Q: An aspartate on one helix of sirohydrochlorin ferrochelatase from Planctomycetia faces three serines of a 93-residue minibinder. What does this site ask of a binder?

The target sequence is: MNAPRETLKARVGADESVGIIVVDHGSRRDASNALLLEVAELFRRQSGMEIVEPAHMELAEPSIATAFDRCVERGAKRVVVMPYFLGPGRHWDQDIPALSAKAAARHPGVSHLVTAPLGIDPLIAAVMEDRIAVCLTNAAGAEAACNACGDGGRCRGS

The starting binder is: SVRFDVDGLTIEYEVEGNFIYVDILNTDEELLKERADQAEEVIKKVLDEIEGLEGASVEKVPNGSSSYDVISNGKEYMLFQFIDEGYISIRRQ

A: That aspartate, the target's Asp95, hydrogen-bonds to all three serines. Every structure and binding outcome here is computed, with nothing measured at the bench. Each variant makes its swaps in the binder, building on the best design so far, and is compared with that design.

Q: What about tyrosine in place of Ser65 and alanine in place of Ser67?

A: Both serines bond to target Asp95, and Ser65 also contacts target Gln94 and the His91 backbone. The variant is predicted to bind better, and both swaps carry forward. Tyr65 lies against His91 and Gln94, keeping its backbone bond to Asp95, while Ala67 only grazes the target. Aromatic packing may outweigh the lost hydrogen bonds, though neither swap is tested alone.

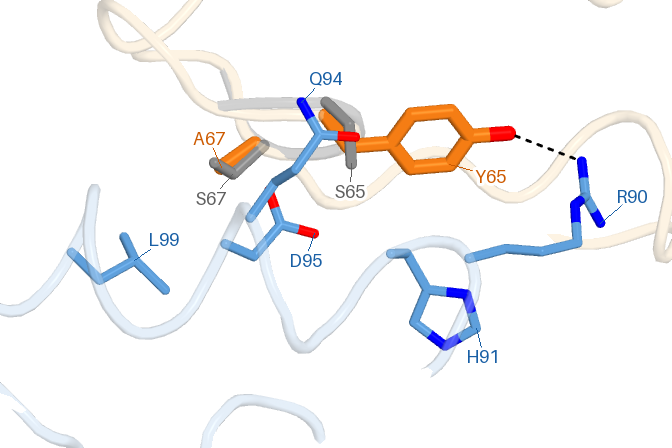
Tyrosine in place of Ser65 and alanine in place of Ser67 near target His91, Gln94 and Asp95, with old side chains gray, new ones orange and target residues blue. Each close-up shows one of several predicted models, with close polar atoms joined by dashes; the text counts only contacts that most of the models share.

Q: And serine in place of Asp69, with methionine in place of Phe80?

A: Asp69 forms a salt bridge with target Lys102, and Phe80 rests on target Met57, Glu58 and Leu99. Predicted binding is reduced. Ser69 hydrogen-bonds to Lys102, which gains a bridge to binder Glu76, and Met80 retains the ring's partners, but binder Glu85 loses target Arg90. A flexible chain may fill this patch less well than a ring.

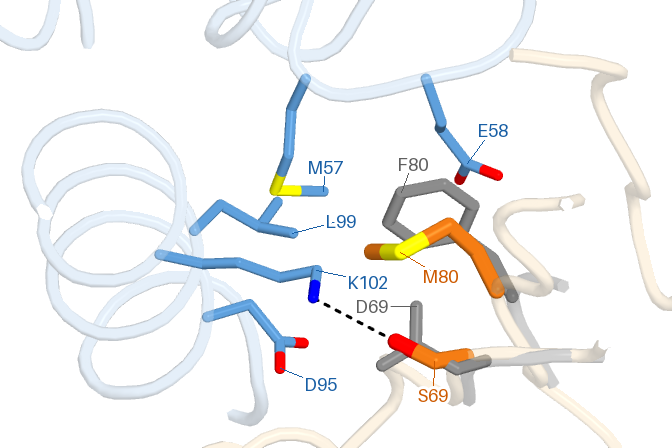
Serine in place of Asp69 and methionine in place of Phe80, with target Met57, Glu58, Leu99 and Lys102.

Q: How do tyrosine in place of Gly64 and glutamine in place of Glu85 fare?

A: Gly64 brushes target Gln94, Asp95 and Ala98, while Glu85 pairs with target Arg90. The swaps are expected to hurt badly. No reliable bound arrangement emerges, so loop crowding and the lost charge are only possible causes.

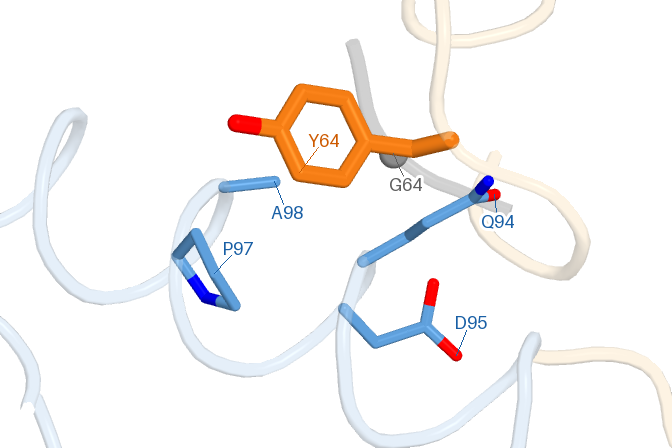
Tyrosine in place of Gly64, beside target Gln94, Asp95 and Ala98.

Q: What of phenylalanine in place of Gly64 and tyrosine in place of Phe80?

A: The glycine skims the target helix, and Phe80 covers target Met57, Glu58 and Leu99. This variant is predicted to bind far worse. Its placement is uncertain; perhaps the loop needs glycine's flexibility, or the added hydroxyl is costly to bury.

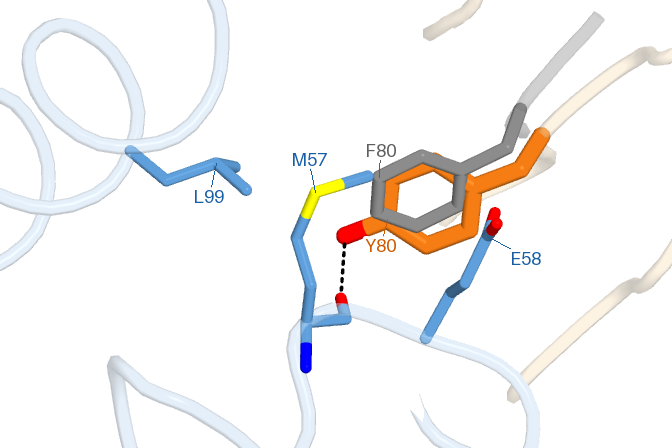
Tyrosine in place of Phe80, with target Met57, Glu58 and Leu99.

Q: Suppose there is methionine in place of Phe19 and asparagine in place of Ser66?

A: Phe19 sits on target Leu59 and Ala60, and Ser66 holds target Asp95 through both backbone and side chain. Predicted binding is sharply reduced. The complex is too uncertain to read, though the longer asparagine might disturb those paired hydrogen bonds.

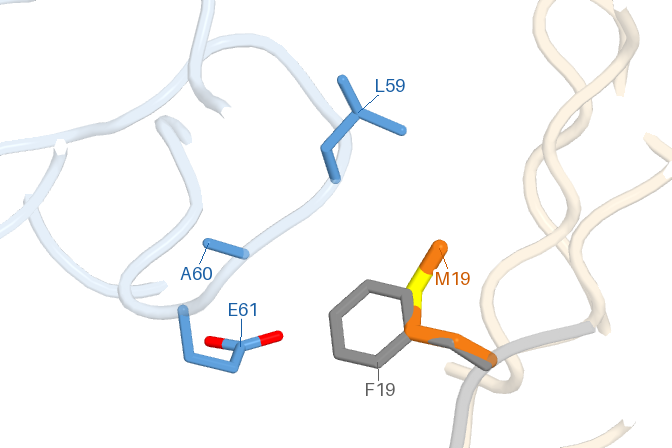
Methionine in place of Phe19, near target Leu59, Ala60 and Glu61.

Q: And serine in place of Phe19, with tyrosine in place of Met78?

A: Phe19 leans on that same target loop, and Met78 on target Leu99 and Lys102. Together the swaps are predicted to be very damaging. Ser19 makes no lasting contact, and Tyr78 only skims target Ser63, Ala65 and Lys102. Thinner hydrophobic packing at two places probably explains it.

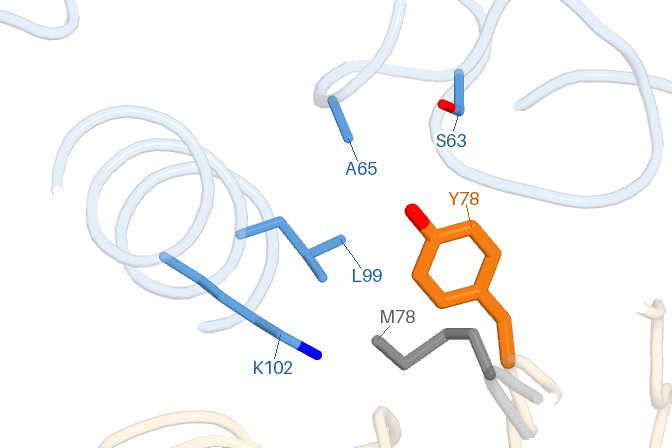
Tyrosine in place of Met78, with target Ser63, Ala65, Leu99 and Lys102.

Q: What follows from glutamate in place of Val22 and valine in place of Asp23?

A: Val22 has no stable partner on the target, and Asp23 just reaches target Arg28. The pair is predicted to weaken binding. Neither new residue engages the target, so contacts explain little, although removing a negative charge near the arginine may matter.

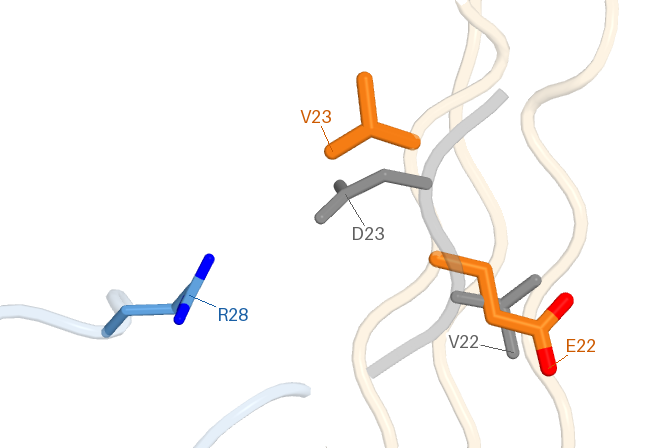
Glutamate in place of Val22 and valine in place of Asp23, with target Arg28.

Q: How about alanine in place of Val61 and aspartate in place of Tyr65?

A: Val61 touches target Ala98, while Tyr65 meets target His91, Gln94 and Asp95. The variant is predicted to bind much worse. It cannot be placed with confidence, but both side chains shrink, and the new aspartate could repel Asp95.

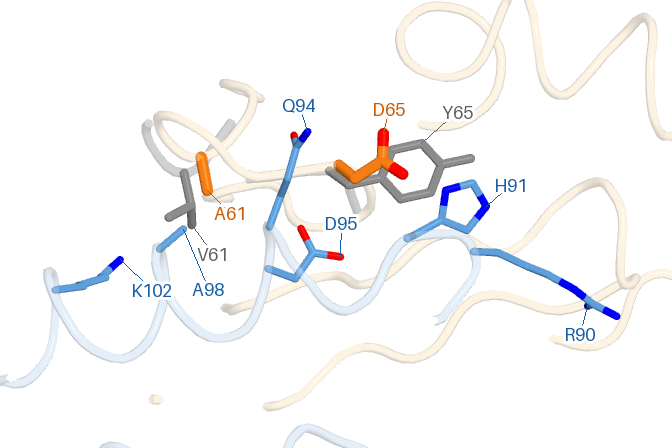
Alanine in place of Val61 and aspartate in place of Tyr65, near target His91, Gln94, Asp95 and Ala98.

Q: And glutamine in place of Val61, with histidine in place of Tyr65?

A: The old residues again lie along the target from His91 to Ala98. Predicted binding is greatly reduced. Gln61 rests on target Lys102, and His65 keeps tyrosine's partners while adding a hydrogen bond to His91. More bonds appear elsewhere, so the contacts do not account for the drop.

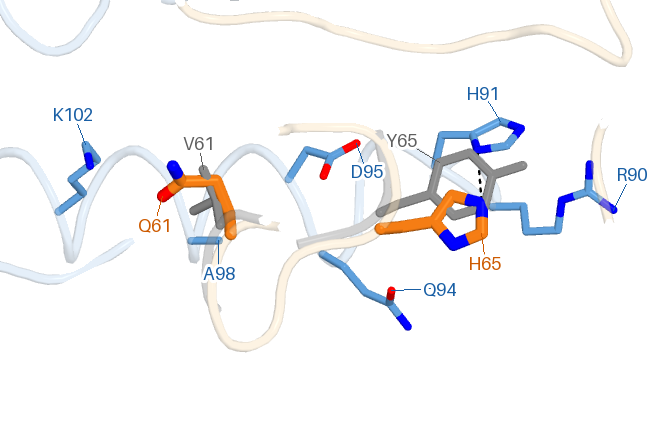
Glutamine in place of Val61 and histidine in place of Tyr65, near target His91, Gln94, Ala98 and Lys102.

Q: What about tryptophan in place of Phe19 and valine in place of Phe80?

A: Between them, these rings cover target Met57 through Ala60, plus Leu99. The swaps are predicted to weaken binding severely. No dependable complex results; tryptophan may be too bulky, valine too short, or both.

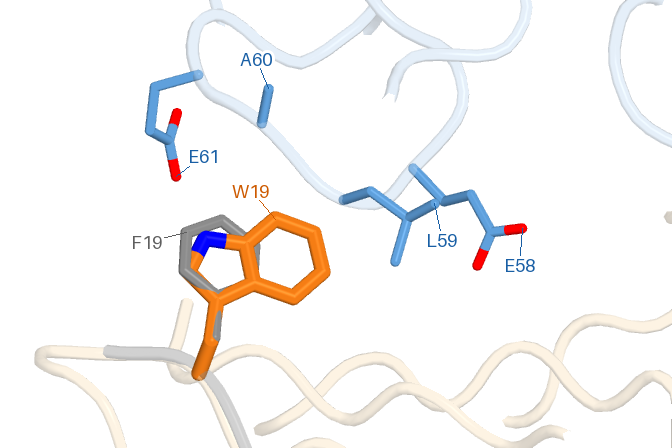
Tryptophan in place of Phe19, overlaid on the earlier design's pose near target Leu59, Ala60 and Glu61.

Q: And leucine in place of Phe19, with glutamate in place of Lys33?

A: Phe19 contacts target Leu59 and Ala60, whereas Lys33, on a binder helix, has no persistent target partner. This variant is predicted to bind far better and becomes the best design so far. Leu19 also reaches target Glu61, while Glu33 stays out of contact. Binder Asn18, Tyr21 and Arg91 gain hydrogen bonds to target Glu61, the Leu59 backbone and the His56 backbone, respectively. Leucine may let the sheet settle closer, though the charge reversal could contribute.

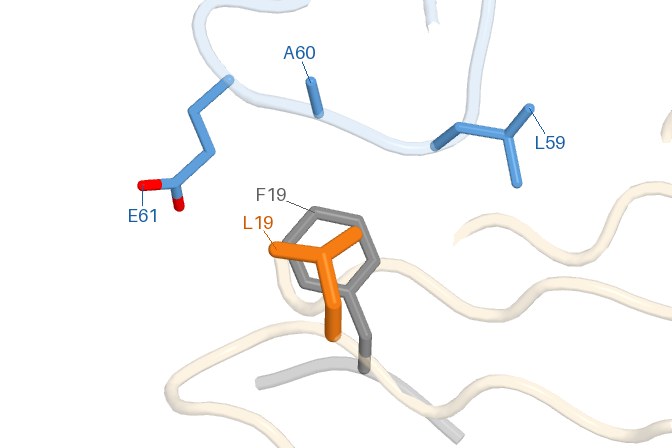
Leucine in place of Phe19, with target Leu59, Ala60 and Glu61.

Q: What happens with tyrosine in place of Asp84 and aspartate in place of Tyr87?

A: Asp84 forms a salt bridge with target Arg90, and Tyr87 lies against target Glu58 and hydrogen-bonds to it. The change is expected to hurt greatly. The binder shifts, Tyr84 bonds to target His91, and Asp87 loses touch. An acid probably sits poorly near Glu58, and the missing bridge may add to the cost.

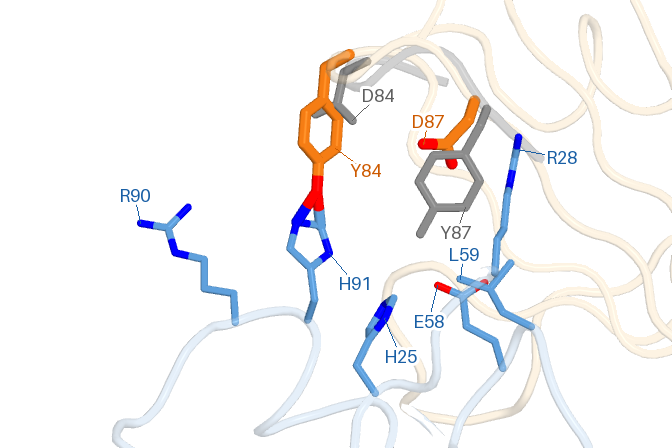
Tyrosine in place of Asp84 and aspartate in place of Tyr87, with target Glu58, Arg90 and His91.

Q: How do valine in place of Phe80 and tyrosine in place of Phe82 compare?

A: Phe80 spans target Met57, Glu58 and Leu99, and Phe82 meets target Glu58 and His91. Predicted binding is much reduced. Tyr82 gains hydrogen bonds to target His25 and Glu58, but Val80 retains only Glu58. The new bonds seemingly cannot repay the lost packing.

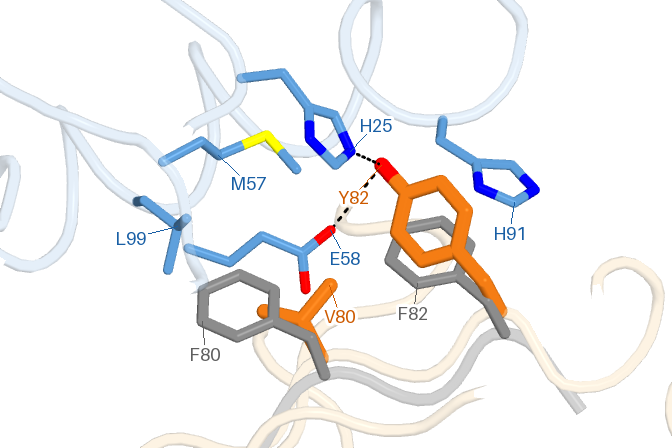
Valine in place of Phe80 and tyrosine in place of Phe82, with target His25, Met57, Glu58 and Leu99.

Q: What of glutamate in place of Asp23 and leucine in place of Phe82?

A: Asp23 now forms a salt bridge with target Arg28, and Phe82 lies on target Glu58 and His91. The variant is predicted to bind worse. Glu23 loses the bridge, though binder Glu16 gains one, and Leu82 hardly reaches its partners. Shape appears to matter even when charge and hydrophobic character are preserved.

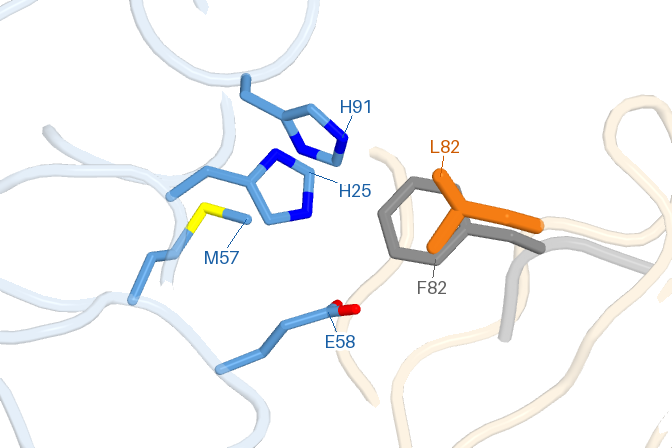
Leucine in place of Phe82, near target Glu58 and His91.

Q: And valine in place of Phe80, with phenylalanine in place of Glu85?

A: Phe80 occupies the patch around target Met57 and Leu99, while Glu85 pairs with target Arg90. These swaps are predicted to be highly damaging. The bound position is unresolved; losing both packing and a salt bridge is a plausible cause.

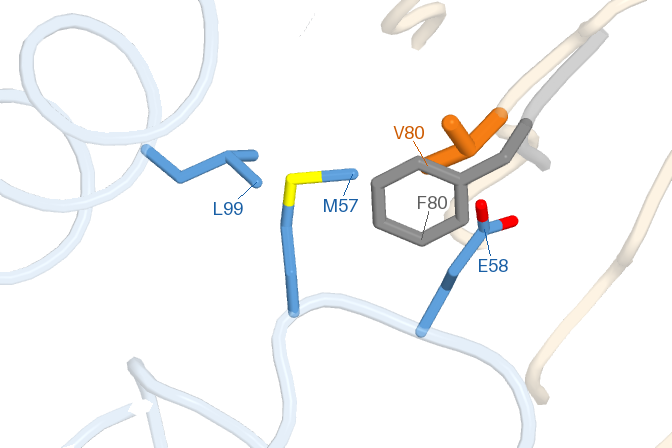
Valine in place of Phe80, with target Met57, Glu58 and Leu99.

Q: What about phenylalanine in place of Leu19 and serine in place of Arg91?

A: Leu19 covers target Leu59 through Glu61, and Arg91 bonds to the target backbone at His56, Met57 and Ala60 while touching Ser63. The variant is predicted to bind far worse. Phe19 keeps leucine's partners, but Ser91 falls short of the target, and binder Asn18 and Tyr21 lose their hydrogen bonds. Either swap could loosen the hold on this loop.

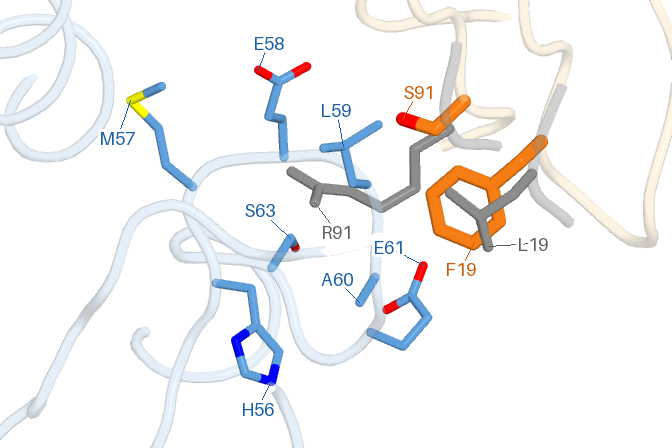
Phenylalanine in place of Leu19 and serine in place of Arg91, with target His56 through Glu61 and Ser63.

Q: Which design ranks highest overall?

A: The one with Leu19, Glu33, Tyr65 and Ala67, which has a confidently modelled interface and is predicted to bind far better than the start.

Its sequence is: SVRFDVDGLTIEYEVEGNLIYVDILNTDEELLEERADQAEEVIKKVLDEIEGLEGASVEKVPNGYSAYDVISNGKEYMLFQFIDEGYISIRRQ

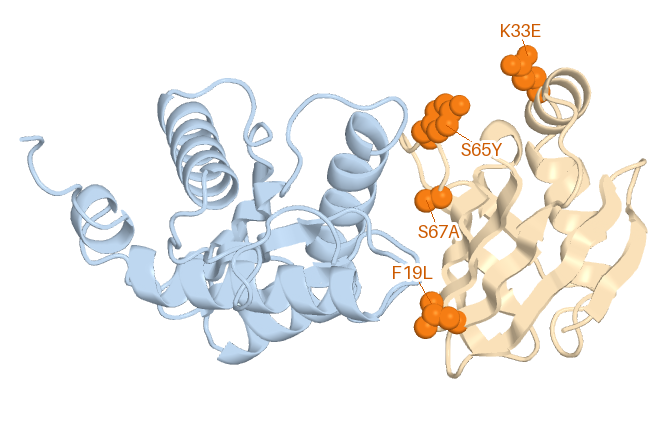
The whole final complex, with the target pale blue, the binder pale orange and side chains that differ from the start as orange spheres.

Q: So what does this target want from a binder?

A: The swaps come in pairs, so preferences at single positions are inferences. Along the target stretch from His56 to Glu61, the predictions favor a binder with medium-sized, hydrophobic Leu19, the rings of Phe80 and Phe82, and hydrogen bonds from Asn18, Tyr21, Tyr87, Ser89 and Arg91.

Around target Asp95 and its helix, they favor a small Gly64, an aromatic Tyr65 and a hydrogen-bonding Ser66 on the binder, with hydrophobic Val61 and Met78 alongside. The binder's acids meet the target's positive charges: Asp23 with Arg28, Asp69 with Lys102, and Asp84 and Glu85 with Arg90.

The predictions disfavor variants that replace binder Phe80, put a ring at position 64, place acids at 65 or 87, shorten Arg91 or remove those charge pairs. Extra hydrogen bonds alone do not ensure better predicted binding.